Student: The target is a HemN C-terminal domain-containing protein from Devosia.

Target sequence: MGRDAVLEGAQPLDIEQLQLLAQGRSATASPQQLARIEAKGWLETVGGIHLITLTGRTLLERRPFNLG

Starting nanobody: QVQLVESGGGSVQAGGSLRLSCVASGDTSSVTNYGWFRQAPGKEREGVAALIVRFGIPYYADSVKGRFTVSLDNAKNTVYLQMNSLKPEDTALYYCAADTRLLVYSLAEEAYDYWGQGTQVTVSA

Modelled complex:
């Protein structure tokens, strides 16, 4: 909860991709990068579509620098 | 502001089927996810099924996979839960839920902002 819009190990590219997914847009990163994000539990791939998880959305909502 | 009204609950014998309906009204164009939750007496409310509106992608709890189907009629702003092969364990108050925030793939109740009042489902042995 705390100061923690940034969960462990999030990189700027991860955040950028999660923002796209949270808006219903397609990811633009490589499959390798998306697999790393998925391994952290921030997205899940269903039927070829990448979907942000609640953990991923919480990361966006609690970022130290809120873009509002 | 989204309002949700469930219907279709009732009593049925084990092995039977029911279809729940949830009519959404208000700012329905802002809804990103619909969900169905249930609460049995003395238990915590749990996610049963969800649907991501943009992609039509469902998410089911393991306990209902293969037996329950969530669907959306966008023209009627109505979400359905078709419940087949019902078991006494499915007895609960069933709630429809909606979220208007960022899209999310989740059955956690924290992912949902708006809730109906519930419709009772009772499955007898």
């Amino acid at each position: 909860m705390g100061r923690d819009a940034v969960l462990e190990g999030a990189q700027p590219l991860d955040i950028e991709q999660l923002q796209l997914l949270a808006q219903g847009r397609s990811a633009t990163a490589s499959p390798q990068q998306l697999a790393r994000i998925e391994a952290k539990g921030w997205l899940e791939t269903v039927g070829g579509i990448h979907l942000i998880t609640l953990t991923g959305r919480t990361l966006l909502e609690r970022r130290p620098f809120n873009l509002g | 502001q989204v309002q949700l009204v469930e219907s279709g609950g009732g009593s049925v014998q084990a092995g039977g089927s029911l279809r729940l309906s949830c009519v959404a009204s208000g700012d329905t164009s802002s809804v990103t996810n619909y969900g169905w939750f249930r609460q049995a007496p003395g238990k915590e409310r749990e996610g049963v099924a969800a649907l991501i509106v943009r992609f039509g992608i469902p998410y089911y709890a393991d306990s209902v996979k293969g037996r329950f189907t969530v669907s959306l009629d966008n023209a009627k702003n109505t979400v359905y839960l078709q419940m087949n092969s019902l078991k006494p364990e499915d007895t609960a108050l069933y709630y429809c839920a909606a979220d208007t925030r960022l899209l999310v793939y989740s059955l956690a109740e924290e992912a949902y902002d708006y809730w109906g009042q519930g419709t009772q489902v009772t499955v007898s042995a």

Tutor: Every structure and binding effect here is computed rather than measured.

Student: Numbering each chain sequentially, what does I57L+D99Q+L103D+S106I do to the nanobody?

Tutor: It is predicted to weaken binding greatly, and no reliable pose emerges. In the starting design, our reference, CDR2 residue I57 rests on the target's V46, I49 and L51. In CDR3, D99 forms a salt bridge with target R57, L103 lies against target A22, and S106 grazes target L54. Losing the bridge or putting a charge beside A22 could be costly, but the four substitutions cannot be separated.

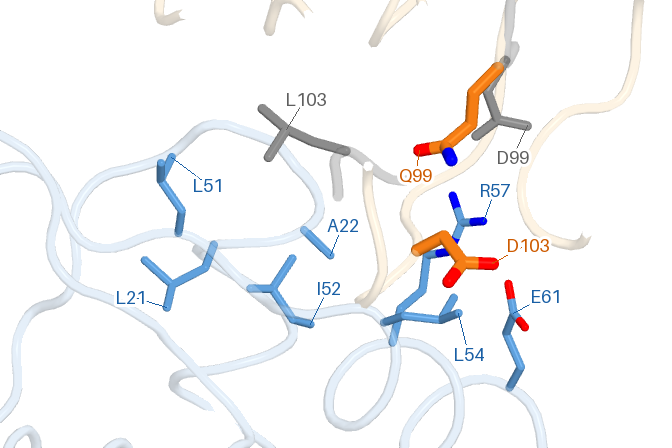
L103D and D99Q overlaid on the reference pose near target A22 and R57, with old side chains gray, new ones orange and target residues blue. These views use one predicted model apiece and draw its polar contacts as dashes; some don't hold up in repeat predictions, and the text doesn't count them.

Student: What about V104L?

Tutor: Predicted affinity decreases sharply, with no dependable pose. V104 in CDR3 nestles against the target's T53, L54 and R57. Leucine is also hydrophobic but longer and differently branched, so I infer a snug space that selects for shape.

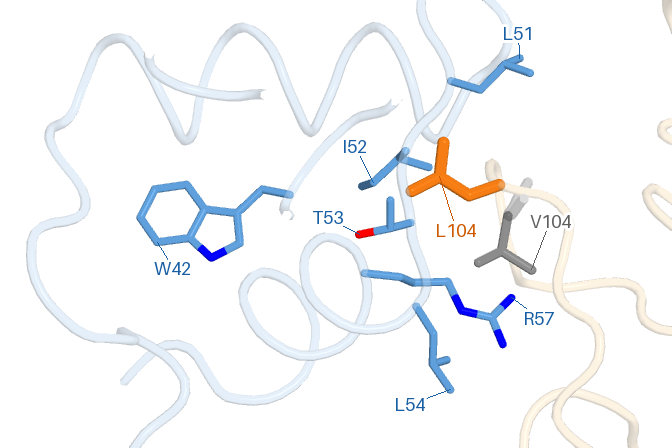
V104L overlaid on the reference pose among target T53, L54 and R57.

Student: And R101G?

Tutor: This design is expected to be a stronger binder, and it becomes the reference. R101 in CDR3 lies against target R57, bringing two positive charges together. Glycine makes no lasting contact, so the benefit probably comes from removing repulsion and bulk.

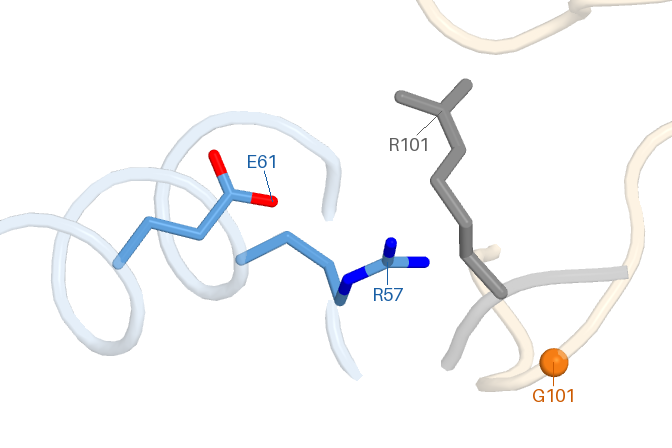
R101G with target R57 and E61.

Student: How does R54L fare?

Tutor: It is predicted to be very harmful, leaving the pose uncertain. The binder's R54, in CDR2, touches target G24 and hydrogen-bonds to its backbone. A leucine side chain cannot donate that bond, which may explain the loss.

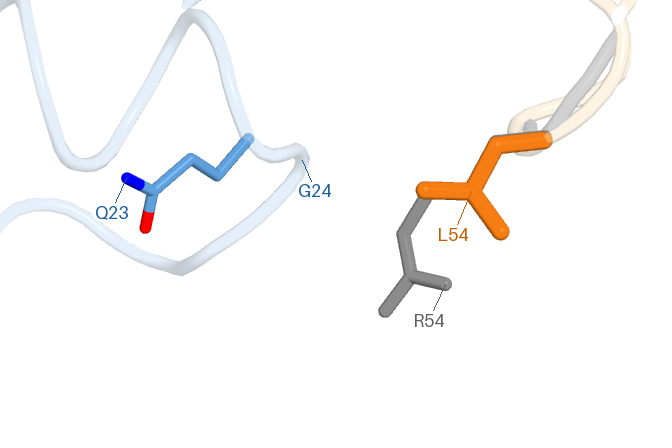
R54L overlaid on the reference pose beside target Q23 and G24.

Student: What happens with L102R+Y112F?

Tutor: A much weaker binder is expected, with no trustworthy pose. L102 in CDR3 covers the target's A22, Q23 and R57, and its backbone hydrogen-bonds to R57. Y112 has no consistent contact. Arginine at 102 would put a positive charge near R57 again, a plausible cause, though Y112F could contribute.

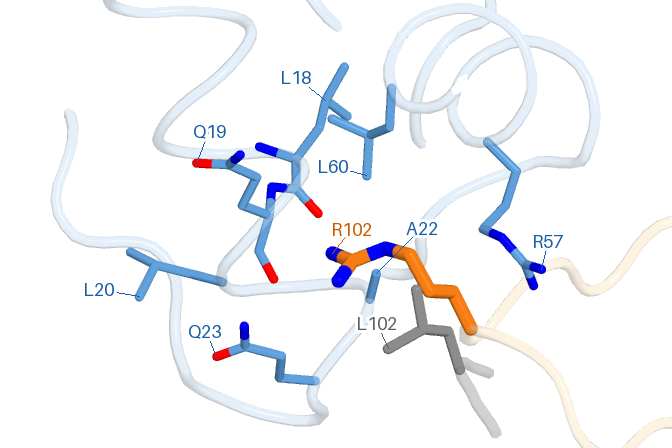
L102R overlaid on the reference pose near target A22, Q23 and R57.

Student: And R54K+L103Y?

Tutor: Predicted affinity increases, and this becomes the reference. Lysine keeps the hydrogen bond to the backbone of target G24. Y103 preserves leucine's backbone bonds to target A22 and R57, while its ring spreads over A22, Q23 and G24. That added surface is a likely benefit, although neither substitution appears alone.

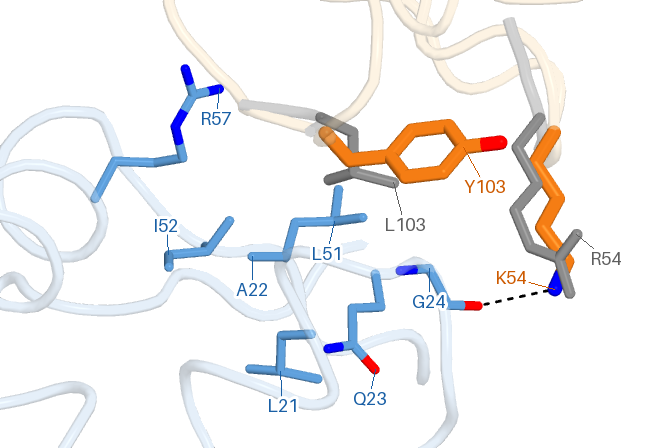
L103Y and R54K with target A22, Q23, G24 and R57.

Student: What does L102W+Y105K do?

Tutor: The pair is predicted to be harmless, with about the same affinity, so the reference stays. W102 keeps contact with target A22 and R57 and reaches L60 and E61, but gives up Q23 and the backbone bond to R57. Y105 in CDR3 lies across target E44, V46 and L51, pairing its backbone with target I52. K105 keeps all of this and adds a salt bridge to E44.

Elsewhere, binder V104 gains target I52 but loses target L54, and binder I57 loses target L51. These gains and losses may cancel.

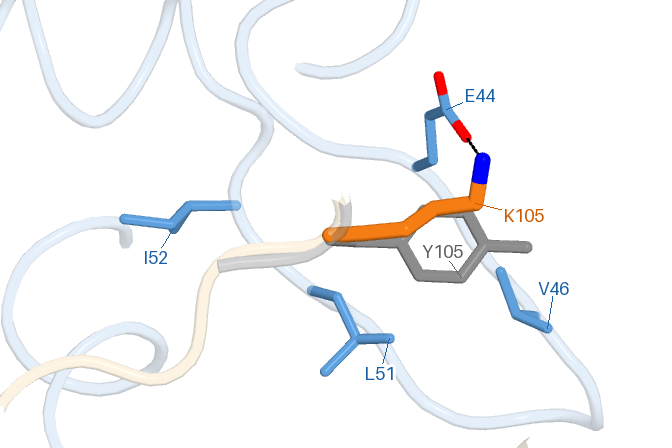
Y105K with target E44, V46, L51 and I52.

Student: What about Y105K alone?

Tutor: Predicted binding weakens greatly, and the pose is no longer reliable. Tyrosine's ring probably gives packing over target V46 and L51 that a flexible lysine struggles to replace. Since the previous design differs only by W102, tryptophan evidently compensates, perhaps by anchoring the loop on the target's helix.

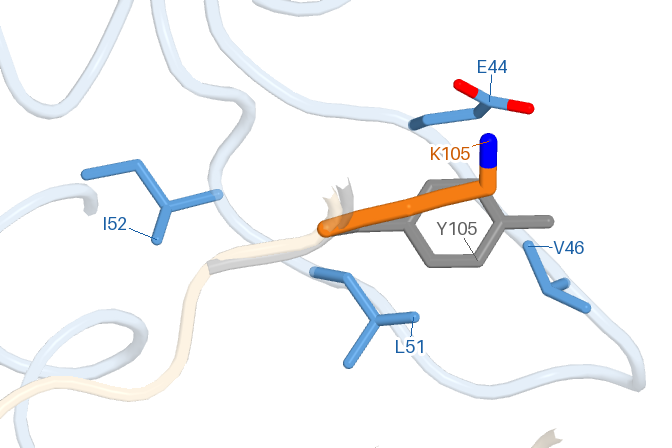
Y105K beside target E44, V46, L51 and I52.

Student: And L102S?

Tutor: It is predicted to be highly harmful, with no convincing pose. Serine could still offer the backbone bond to target R57, but it is too small to cover A22, Q23 and R57 as leucine does. This suggests that position 102 needs hydrophobic bulk.

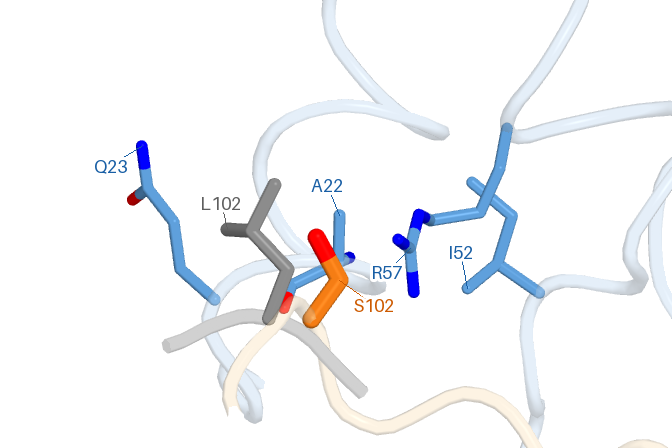
L102S overlaid on the reference pose near target A22, Q23 and R57.

Student: How about D99L+L102Y+Y105R+E110D?

Tutor: Predicted affinity falls steeply, and the pose is unresolved. D99L removes the acid that pairs with target R57, and E110D shortens a CDR3 residue that just reaches target L54. Both 102 and 105 also change their packing side chains. Tyrosine and arginine resemble the tolerated tryptophan and lysine, but here they cannot be judged apart from the other substitutions.

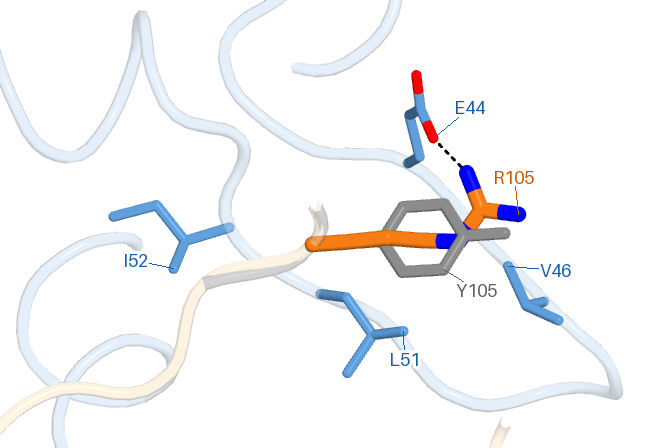
Y105R with target E44, V46, L51 and I52.

Student: What comes of L102Q+Y105W?

Tutor: The design is expected to be a far weaker binder, and it has no credible pose. Glutamine makes the contact with target A22 and R57 more polar, while tryptophan may be too broad for tyrosine's place on target E44, V46 and L51. Either could be responsible.

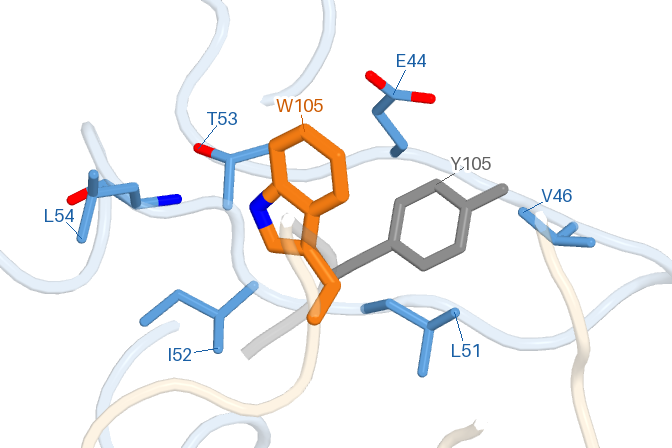
Y105W overlaid on the reference pose near target E44, V46 and L51.

Student: And L102S+Y105D?

Tutor: These substitutions are predicted to weaken binding severely, again without a settled pose. L102S already does that alone, so aspartate's share is unknown. It offers no rescue, which makes chemical sense: it removes the ring over target V46 and L51 and sets a negative charge near E44.

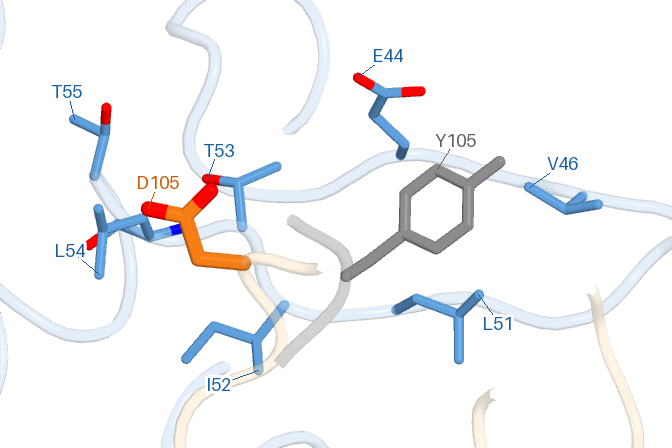
Y105D overlaid on the reference pose near target E44, V46 and L51.

Student: What about I52V+I57L+L102W+Y105K?

Tutor: The combination is predicted to strengthen binding and becomes the reference. As before, W102 reaches target L60 and E61, and K105 bridges to E44. In CDR2, V52 now rests on target L51, which the isoleucine only brushed, while binder L57 keeps target V46 and I49 but releases L51. Binder V104 gains target I52, and E110 settles against target L54 with a backbone hydrogen bond to target R57.

Since L102W+Y105K alone is neutral, the two CDR2 substitutions together make the difference, perhaps by letting both loops seat better.

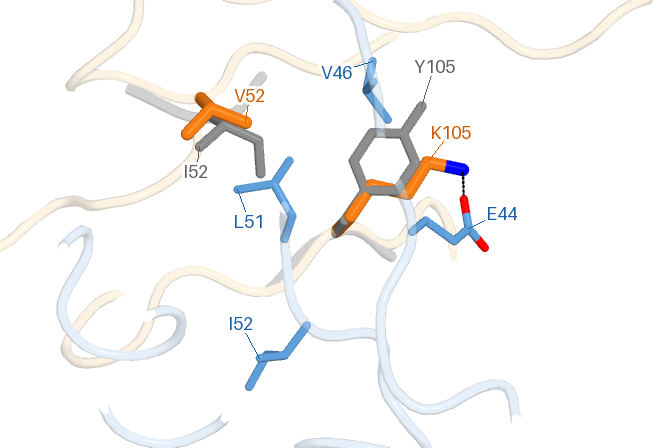
Y105K and I52V with target E44, V46, L51 and I52.

Student: How does G101L do?

Tutor: Predicted affinity decreases. Glycine only skims target A22, and leucine only skims E61, so the contacts explain little. Both arginine and leucine fare worse than glycine here, suggesting that the loop benefits from its small size or flexibility.

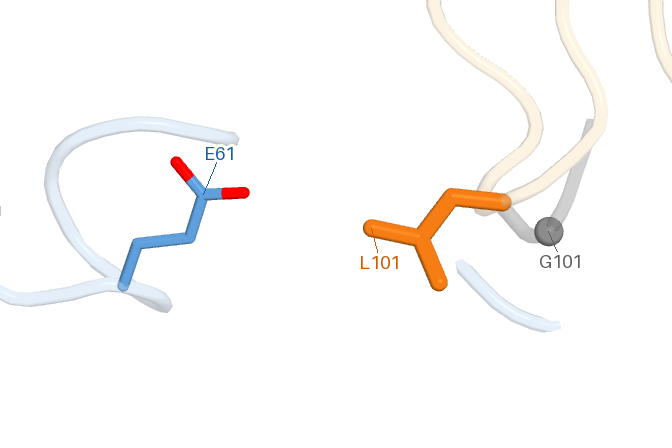
G101L beside target E61.

Student: And G101A+V104T?

Tutor: This pair is predicted to be very harmful. A101 makes only a glancing contact with target R57. Where V104 touches target I52, T53 and R57, threonine keeps just T53, and binder E110 loses its hold on target L54 and R57. Replacing a methyl with a hydroxyl probably loosens this cluster, though alanine may share the blame.

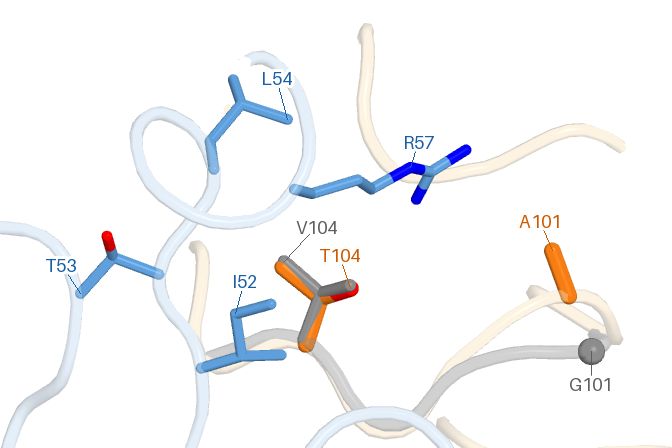
V104T and G101A with target I52, T53, L54 and R57.

Student: What does L57M+Y103F+S106A+E110Q do?

Tutor: A much weaker binder is expected, with no reliable pose. Methionine alters the side chain on target V46 and I49, the ring on target A22, Q23 and G24 loses its hydroxyl, and so does residue 106 near target L54. E110Q removes a negative charge near target R57. Each looks conservative, and the contacts do not single out a cause.

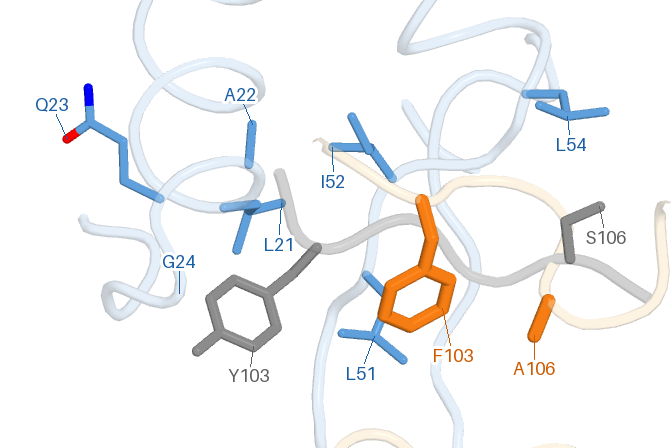
Y103F and S106A overlaid on the reference pose near target A22, Q23, G24 and L54.

Student: Which design comes out best overall?

Tutor: The one carrying I52V+R54K+I57L+R101G+L102W+L103Y+Y105K. It is expected to be a much stronger binder than the starting nanobody, and its interface is confidently predicted.

Final sequence: QVQLVESGGGSVQAGGSLRLSCVASGDTSSVTNYGWFRQAPGKEREGVAALVVKFGLPYYADSVKGRFTVSLDNAKNTVYLQMNSLKPEDTALYYCAADTGWYVKSLAEEAYDYWGQGTQVTVSA

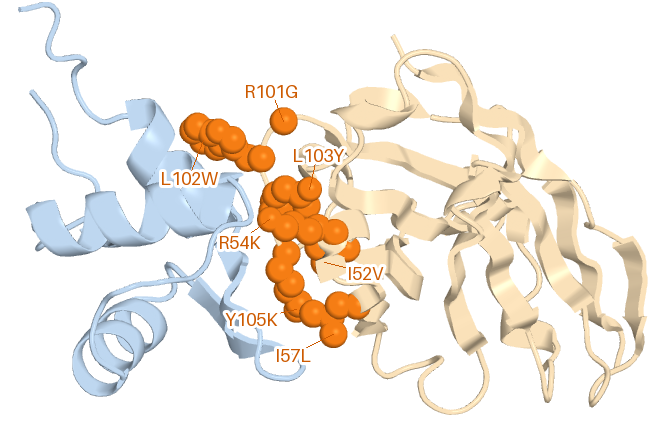
The whole final complex, with the target pale blue, the binder pale orange and side chains that differ from the start as orange spheres.

Student: So what does this target want from a binder?

Tutor: The predictions favor an interface carried by CDR3 positions 102 to 105. They favor a large hydrophobic residue at 102, with tryptophan spanning target A22, R57, L60 and E61, tyrosine at 103 over target A22 to G24, and a compact valine at 104. Position 105 pairs its backbone with target I52 and suits tyrosine, or lysine facing E44 when W102 is present. Glycine is preferred at 101, and E110 adds contacts with target L54 and R57.

In CDR2, they favor hydrophobic V52, F55 and L57 across the target's V46, I49 and L51 patch, though F55 is never varied. Binder position 54 suits a long hydrogen-bond donor, lysine or arginine, that reaches the backbone of target G24.

They argue against positive charge beside target R57, bulk at 101, a small polar residue at 102, a longer or probably a polar one at 104, leucine at binder position 54, and lysine at 105 on its own.